The target is large ribosomal subunit protein uL23 from Roseiflexus castenholzii.

Target sequence: MNAHQIIIRPLITEKNTNLMRFNKYSFEVDRNATKQQIKRAIEEIFSVRVTAVHTMNVRGKLRRRGRQYGYTPDWKKAIVTLAEGDRIDLFEGA

Starting nanobody, numbered sequentially: QVQLVESGGGLVQAGGSLRLSCAASGFTFSNYYSHWYRQAPGKEREWVAAISSIRGNTHYADSVKGRFTISRDNAKNTVYLQMNSLKPEDTAVYYCNVFNFDSSGEKHNYWGQGTQVTVSA

Backbone model:
Amino acid sequence: MNAHQIIIRPLITEKNTNLMRFNKYSFEVDRNATKQQIKRAIEEIFSVRVTAVHTMNVRGKLRRRGRQYGYTPDWKKAIVTLAEGDRIDLFEGA
Amino acid sequence: QVQLVESGGGLVQAGGSLRLSCAASGFTFSNYYSHWYRQAPGKEREWVAAISSIRGNTHYADSVKGRFTISRDNAKNTVYLQMNSLKPEDTAVYYCNVFNFDSSGEKHNYWGQGTQVTVSA
């Protein structure tokens, strides 16, 4: 149960990017991860303090691939709130 | 190519000190979160310490708080772990790790080969 395995990817959308103004960061996380595991993982790998974790299960979407349809896999979203003054800096623009 | 090389491990008596170094090439440490992990024989790899990418904030496992200090020298492209008041329980292979996501959400995760630390009673 490794922090790098729990935290799969950041969710970089207009809506989630706007949440960063309120010190909230969105990630795809392991489907079996608990809120406490997610809190610990974020604190470990980003060296921050987490004050809240909200999770939700996101259903896969129906999508078209040529003439066929299929569903994308279900996944888990986490929104973490950081303590005031803490921030997560992604690798962009170095 | 990105490379991480750990050094500074060895045999030390309980109560002693060691300083581990992790020298990097092929990237700039300031873009990455840096960590030390350790793995004792027959155990899972465990997190020890982290230093944040830009701000230099540090965070430690409870088992090492007050005894270990992580630091970074960006001019030398090197991360350090100062280990004081060493205990036999600290015996492990110590690994340097750097990690971040890029702006497209892709993971960049690199590990060194490890350096052995042995603490005798």
């Amino acid at each position: 149960m490794n922090a790098h395995q729990i935290i799969i990817r950041p969710l970089i959308t207009e809506k989630n990017t706007n949440l960063m103004r309120f010190n909230k960061y969105s990630f795809e996380v392991d489907r079996n991860a608990t809120k406490q595991q997610i809190k610990r993982a974020i604190e470990e790998i980003f060296s921050v303090r987490v004050t809240a974790v909200h999770t939700m299960n996101v259903r896969g979407k129906l999508r078209r691939r040529g003439r066929q349809y299929g569903y994308t896999p279900d996944w888990k979203k986490a929104i973490v709130t950081l303590a005031e003054g803490d921030r997560i800096d992604l690798f962009e623009g170095a | 190519q990105v490379q991480l090389v750990e050094s500074g491990g060895g045999l030390v008596q309980a109560g002693g000190s060691l300083r581990l170094s992790c020298a990097a090439s092929g990237f700039t440490f300031s873009n990455y979160y840096s960590h030390w992990y350790r793995q004792a024989p027959g155990k899972e790899r465990e997190w020890v310490a982290a230093i944040s990418s830009i701000r230099g904030n540090t965070h430690y496992a409870d088992s090492v708080k007050g005894r270990f200090t992580i630091s970074r020298d960006n001019a030398k492209n090197t991360v350090y772990l100062q280990m004081n008041s060493l205990k036999p329980e600290d015996t492990a292979v110590y690994y340097c790790n750097v990690f971040n996501f890029d702006s497209s959400g892709e993971k960049h995760n690199y590990w060194g080969q490890g350096t052995q630390v042995t603490v005798s009673a």

All structures and binding outcomes here are computed predictions, not measurements.

The starting nanobody is our first reference. Its His59 rests against target Glu43 and Ser47, and its Asn109 grazes target His4. How do H59N and N109D affect the predicted favourability of binding? It goes up, and this design becomes the reference. Asn59 hydrogen-bonds to the Glu43 backbone, while Asp109 packs against His4 and hydrogen-bonds to it. Either new bond could explain the gain.

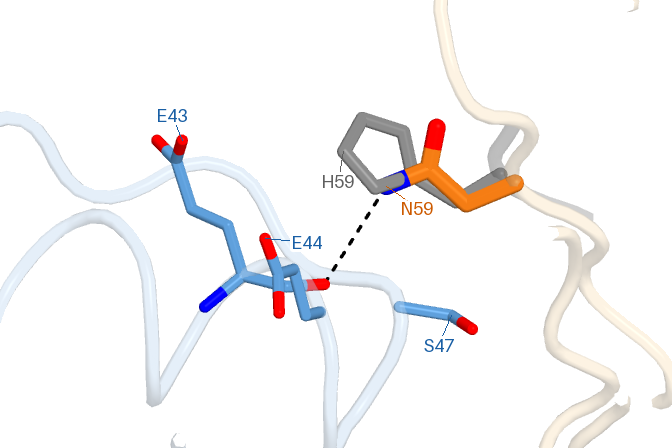
H59N beside target Glu43, Glu44 and Ser47, with the old side chain gray, the new one orange and the target blue. Only one of the repeated predictions is pictured each time, with dashes for its possible hydrogen bonds; the text goes by what most predictions agree on, which may be fewer bonds.

Binder Ile51 skims target Ser47, while binder Asn100 bonds to the backbone of target Asp89 and lies against Leu90 and Phe91. Are I51Y and N100V good or bad for predicted binding? Bad, so the reference stays. Tyr51 adds no real contact, and Val100 has no steady partner. The bulky tyrosine or the lost contacts may be responsible.

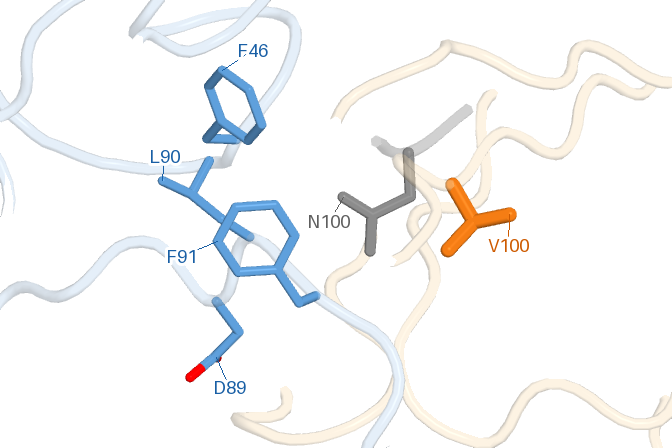
N100V near target Asp89, Leu90 and Phe91.

The next step combines N57S, N100G and S103L. Binder Asn57 brushes target Ser47, Asn100 holds the contacts just described, and Ser103 shares a backbone hydrogen bond with target Phe91. Is the binder likely to become stickier? No, it is predicted to be about unchanged, and the reference stays. Gly100 loses its contacts, but Leu103 leans on Phe91 and binder Asn31 picks up the Asp89 backbone bond. Such compensation may make Asn100 dispensable.

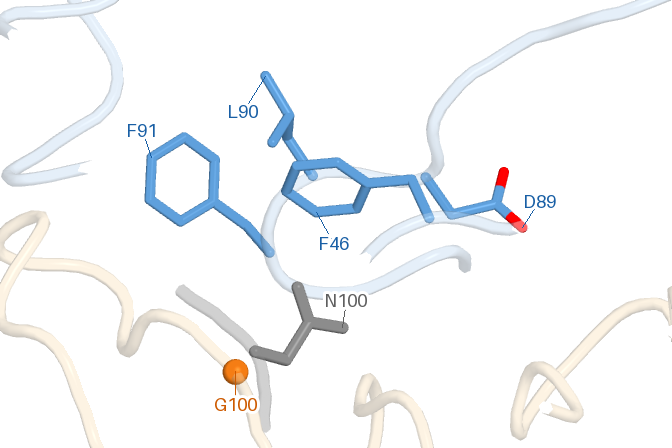
N100G near target Asp89, Leu90 and Phe91.

Binder Phe101 nestles among target Ile7, Ile8, Arg9, Pro10, Phe46 and Leu90, with a backbone bond to Phe91. Binder Ser53 and Asn97 only graze target Asp89 and His4, respectively. Do S53F, N97K and F101A bring stronger predicted binding? No, it weakens greatly, and they are dropped. No reliable pose emerges. Alanine would leave the largely hydrophobic pocket empty, though the two enlarged side chains could also interfere.

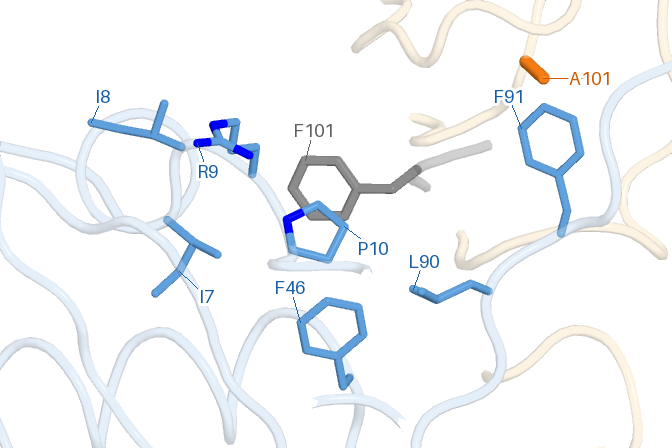
F101A on the reference's pose, among target Ile7, Ile8, Arg9, Pro10 and Phe46.

How would you characterise the effect of N100Y, F101L and S103Q, which alter the binder's pocket residue and two neighbours that contact target Phe91? Very unfavourable: predicted binding suffers, and the reference stands. The complex cannot be modelled with confidence. Leucine is hydrophobic but lacks a broad, flat ring, which may matter here, although its effect is not isolated.

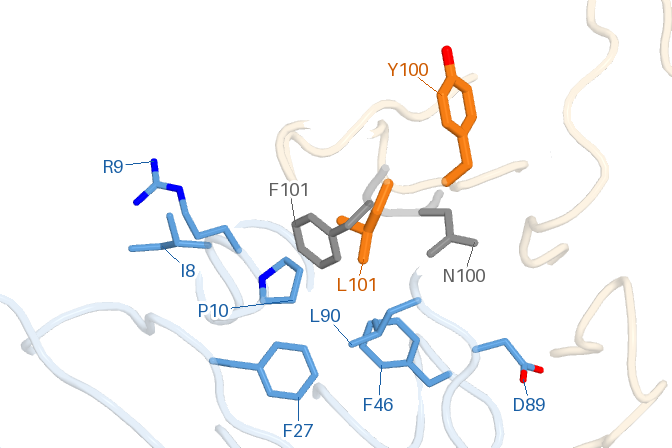
F101L and N100Y near target Pro10, Phe27, Phe46 and Asp89.

Binder Tyr33 lies against target Phe46 and bonds to the Asp89 backbone. Binder Ala50 skims target Glu44 and Ser47, Asn97 is near target His4, and Phe101 fills its pocket. What do Y33R, A50L, N97E and F101L do to the computed favourability of binding? It falls steeply, and none is kept. The binder finds no convincing placement, plausibly because two aromatic contacts go at once.

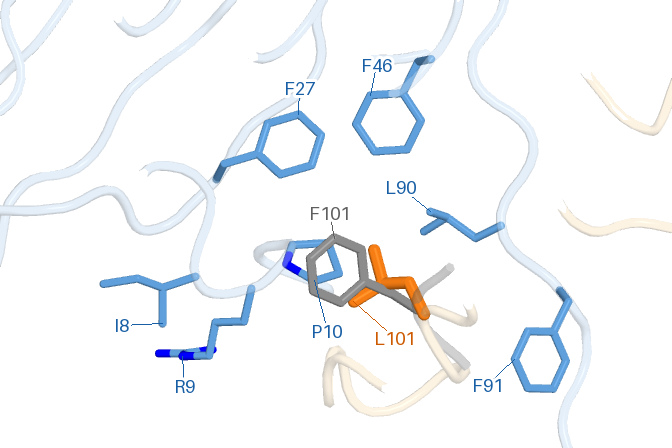
F101L on the reference's pose, among target Ile8, Pro10, Phe27 and Phe46.

Now take A50S, I54G, N59R and N100V. Binder Ala50 and Asn59 face the target's Glu43 to Ser47 stretch, while Ile54 and Asn100 touch target Asp89. Is this good or bad for predicted binding? Good, and it becomes the reference. Ser50 bonds to the backbone of target Glu44, and Arg59 forms a salt bridge with Glu43 while lying along Ser47 and Val48. Gly54 has no steady contact, and Val100 meets target Glu92. The new polar pairings probably help, and valine at 100 is evidently tolerable in this setting.

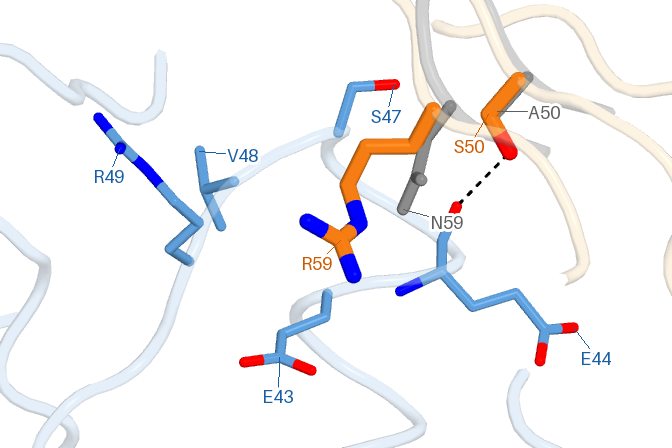
N59R and A50S beside target Glu43, Glu44, Ser47 and Val48.

Binder Asn31 now touches target Glu92 and bonds to it through the backbone, while Ser52 brushes target Ser47. Are N31V and S52N likely to make the binder stickier? No, predicted binding is much the same, so the reference remains. Val31 contacts target Asp89, Phe91 and Glu92, but Asn52 finds no firm partner. The added packing may merely offset the lost hydrogen bond.

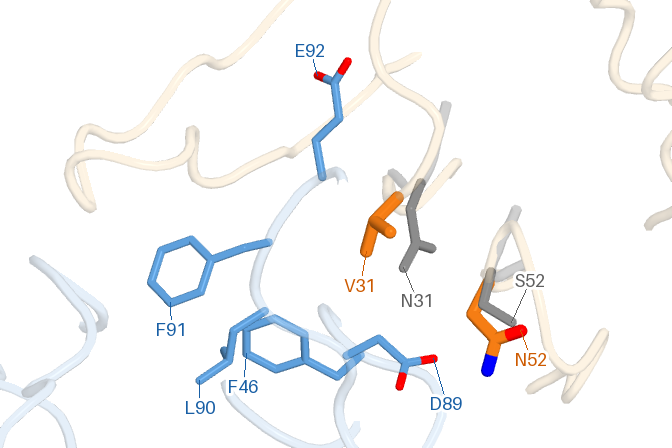
N31V and S52N near target Asp89, Phe91 and Glu92.

Binder Tyr32 has no steady contact, Phe99 covers target His4, Ile45 and Phe46, and Phe101 now also reaches target Phe27. Do Y32F, F99G and F101L strengthen predicted binding? No, it weakens sharply, and they are discarded. No dependable pose is found. Removing both CDR3 rings probably strips away much of the hydrophobic core of the interface.

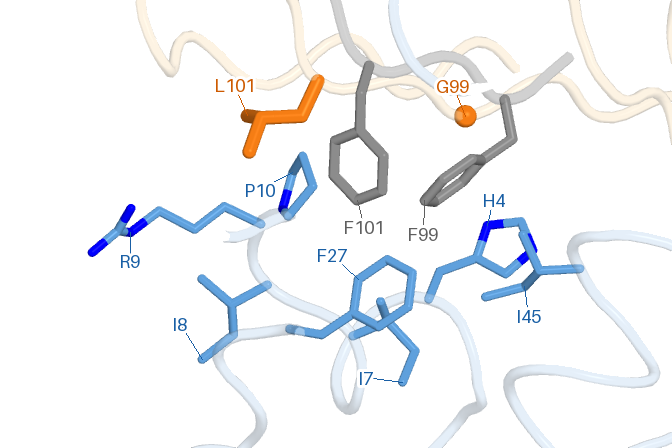
F101L and F99G on the reference's pose, near target His4, Pro10, Phe27 and Ile45.

With binder Ser52 grazing target Ser47 and Arg59 paired with target Glu43, how would you describe the effect of S52Y and R59E? Strongly unfavourable in the prediction, so the reference holds. Glu59 forms a salt bridge with target Arg49 instead, Tyr52 makes only glancing contacts, and binder Tyr33 loses its bond to target Asp89. An acid near Glu43, or crowding by the tyrosine, may outweigh the new bridge.

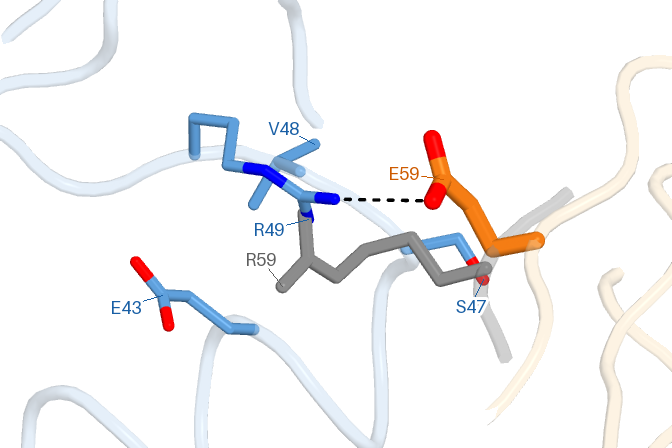
R59E beside target Glu43, Ser47, Val48 and Arg49.

Consider N31V and S52N together with S53T. Binder Asn31 touches target Glu92, Ser52 skims target Ser47, and Ser53 has no steady contact. How is the predicted favourability of binding affected? It goes up, giving a new reference. Asn52 hydrogen-bonds to target Asp89, and binder Val31, Phe29 and Tyr33 gather around target Phe91. Since the first two mutations alone were neutral, S53T makes the difference in this background. Thr53 has no steady contact either, so it may act by shaping CDR2.

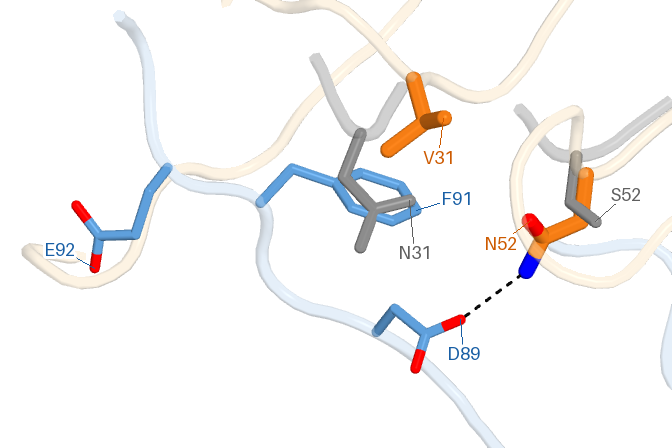
N31V and S52N beside target Asp89, Phe91 and Glu92.

Binder Phe29 lies across target Phe91, Glu92 and Gly93, Asp102 grazes target Leu90 and Phe91, and Ser103 hydrogen-bonds to Glu92. Are F29L, D102E and S103K good or bad for predicted binding? Very bad, and they are not kept. All three new residues make only faint contact, and Lys103 forms no salt bridge with Glu92. Losing the ring and the short hydrogen bond probably loosens the hold on the target's tail.

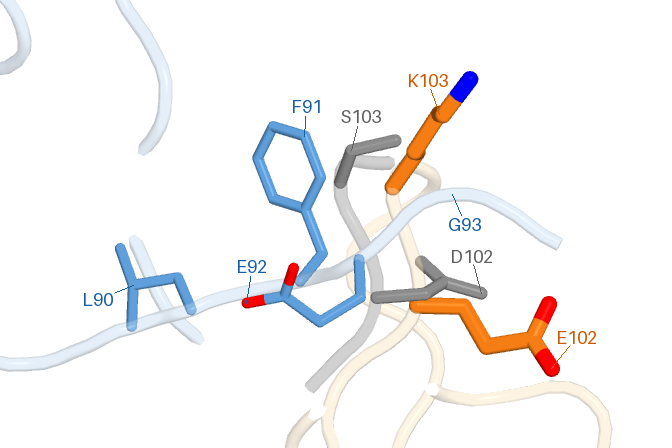
S103K and D102E near target Leu90, Phe91 and Glu92.

Binder Tyr33 touches target Phe46, Asp89 and Phe91, Ser50 bonds to target Glu44 and Ser47, and Phe101 occupies the pocket. Are Y33S, S50K and F101S likely to make the binder stickier? No, likely far less sticky, so the reference stays. The prediction settles on no trustworthy pose. Serines cannot replace the rings' packing, and lysine may be too long for position 50.

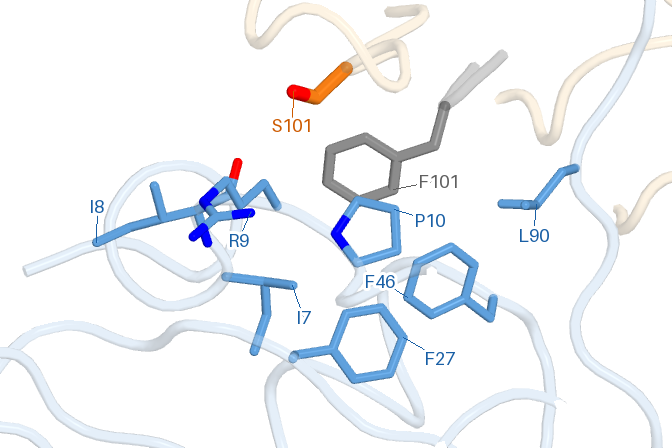
F101S on the reference's pose, among target Ile8, Pro10, Phe27 and Phe46.

Binder Thr28 shares a backbone bond with target Ala94, next to where Phe29 covers the target's tail. Do T28M and F29N give stronger predicted binding? No, it weakens greatly, and both are dropped. Met28 has no steady contact, Asn29 touches only target Glu92, and binder Val31 and Tyr33 lose target Phe91. Phe29 may organise this cluster, which would also fit the poor result with leucine there.

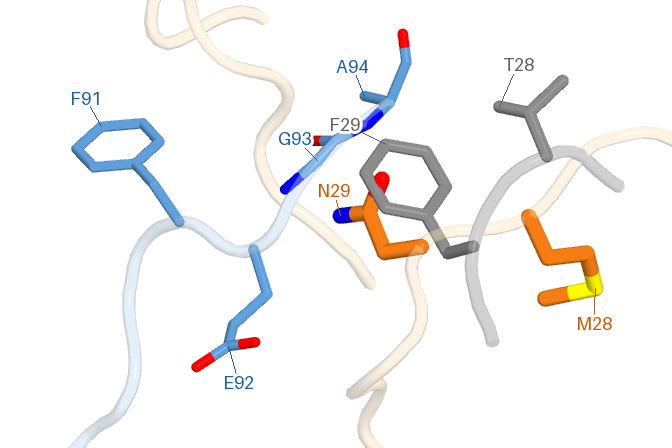
F29N and T28M near target Phe91, Glu92, Gly93 and Ala94.

Binder His35 bonds to the backbone of target Glu44 and Ile45, Arg59 pairs with target Glu43, and Val100 touches target Phe91. How would you characterise H35S, R59Y and V100L? Very unfavourable for predicted binding, leaving the reference in place. No credible pose results. Serine is probably too short to make the histidine's bonds, and tyrosine cannot form the salt bridge.

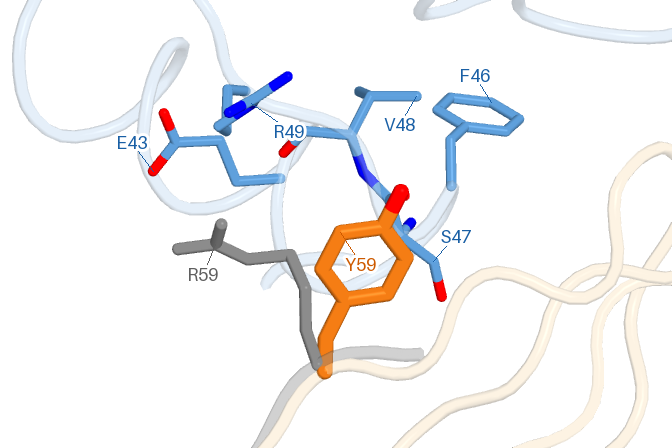
R59Y on the reference's pose, near target Glu43, Ser47 and Val48.

Binder Ser50 bonds to target Glu44 and Ser47, and Asp109 to target His4. What do S50D and D109L do to the computed favourability of binding? It drops steeply, and neither is kept. The binder's placement becomes uncertain. Asp50 would bring negative charge close to target Glu44, and Leu109's side chain cannot hydrogen-bond to His4, so either could be at fault.

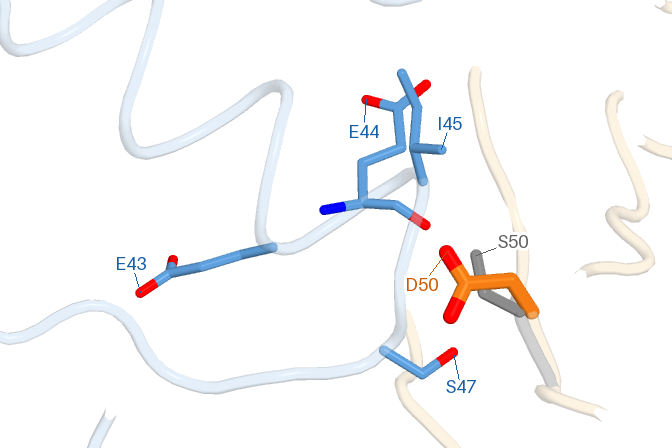
S50D on the reference's pose, near target Glu43, Glu44, Ile45 and Ser47.

The best design overall carries N31V, A50S, S52N, S53T, I54G, H59R, N100V and N109D. It has a confidently modelled interface and is predicted to bind far better than the start.

Final sequence: QVQLVESGGGLVQAGGSLRLSCAASGFTFSVYYSHWYRQAPGKEREWVASINTGRGNTRYADSVKGRFTISRDNAKNTVYLQMNSLKPEDTAVYYCNVFVFDSSGEKHDYWGQGTQVTVSA

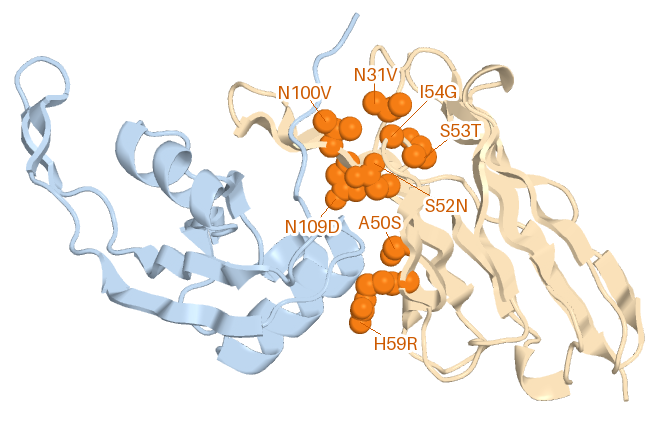
The final complex, with the target pale blue, the binder pale orange and side chains that differ from the start as orange spheres.

The predictions favour an aromatic core, with binder Phe101 in the pocket lined by target Ile7 to Pro10, Phe27 and Phe46, and binder Phe99 and Tyr33 also against Phe46. Binder Phe29, Val31 and Val100 add hydrophobic cover for target Phe91. Around this core they favour well-matched polar groups: binder His35 and a small Ser50 for the backbone at target Glu44, Arg59 for target Glu43, Asp109 for target His4, and Asn52 and Arg55 for target Asp89, with Thr53 alongside.

They disfavour shrinking the aromatic residues, even to leucine at 29 or 101, putting large side chains at 50 to 53, and placing acids opposite target Glu43 and Glu44. Because the mutations came in groups, these preferences are inferences from combinations.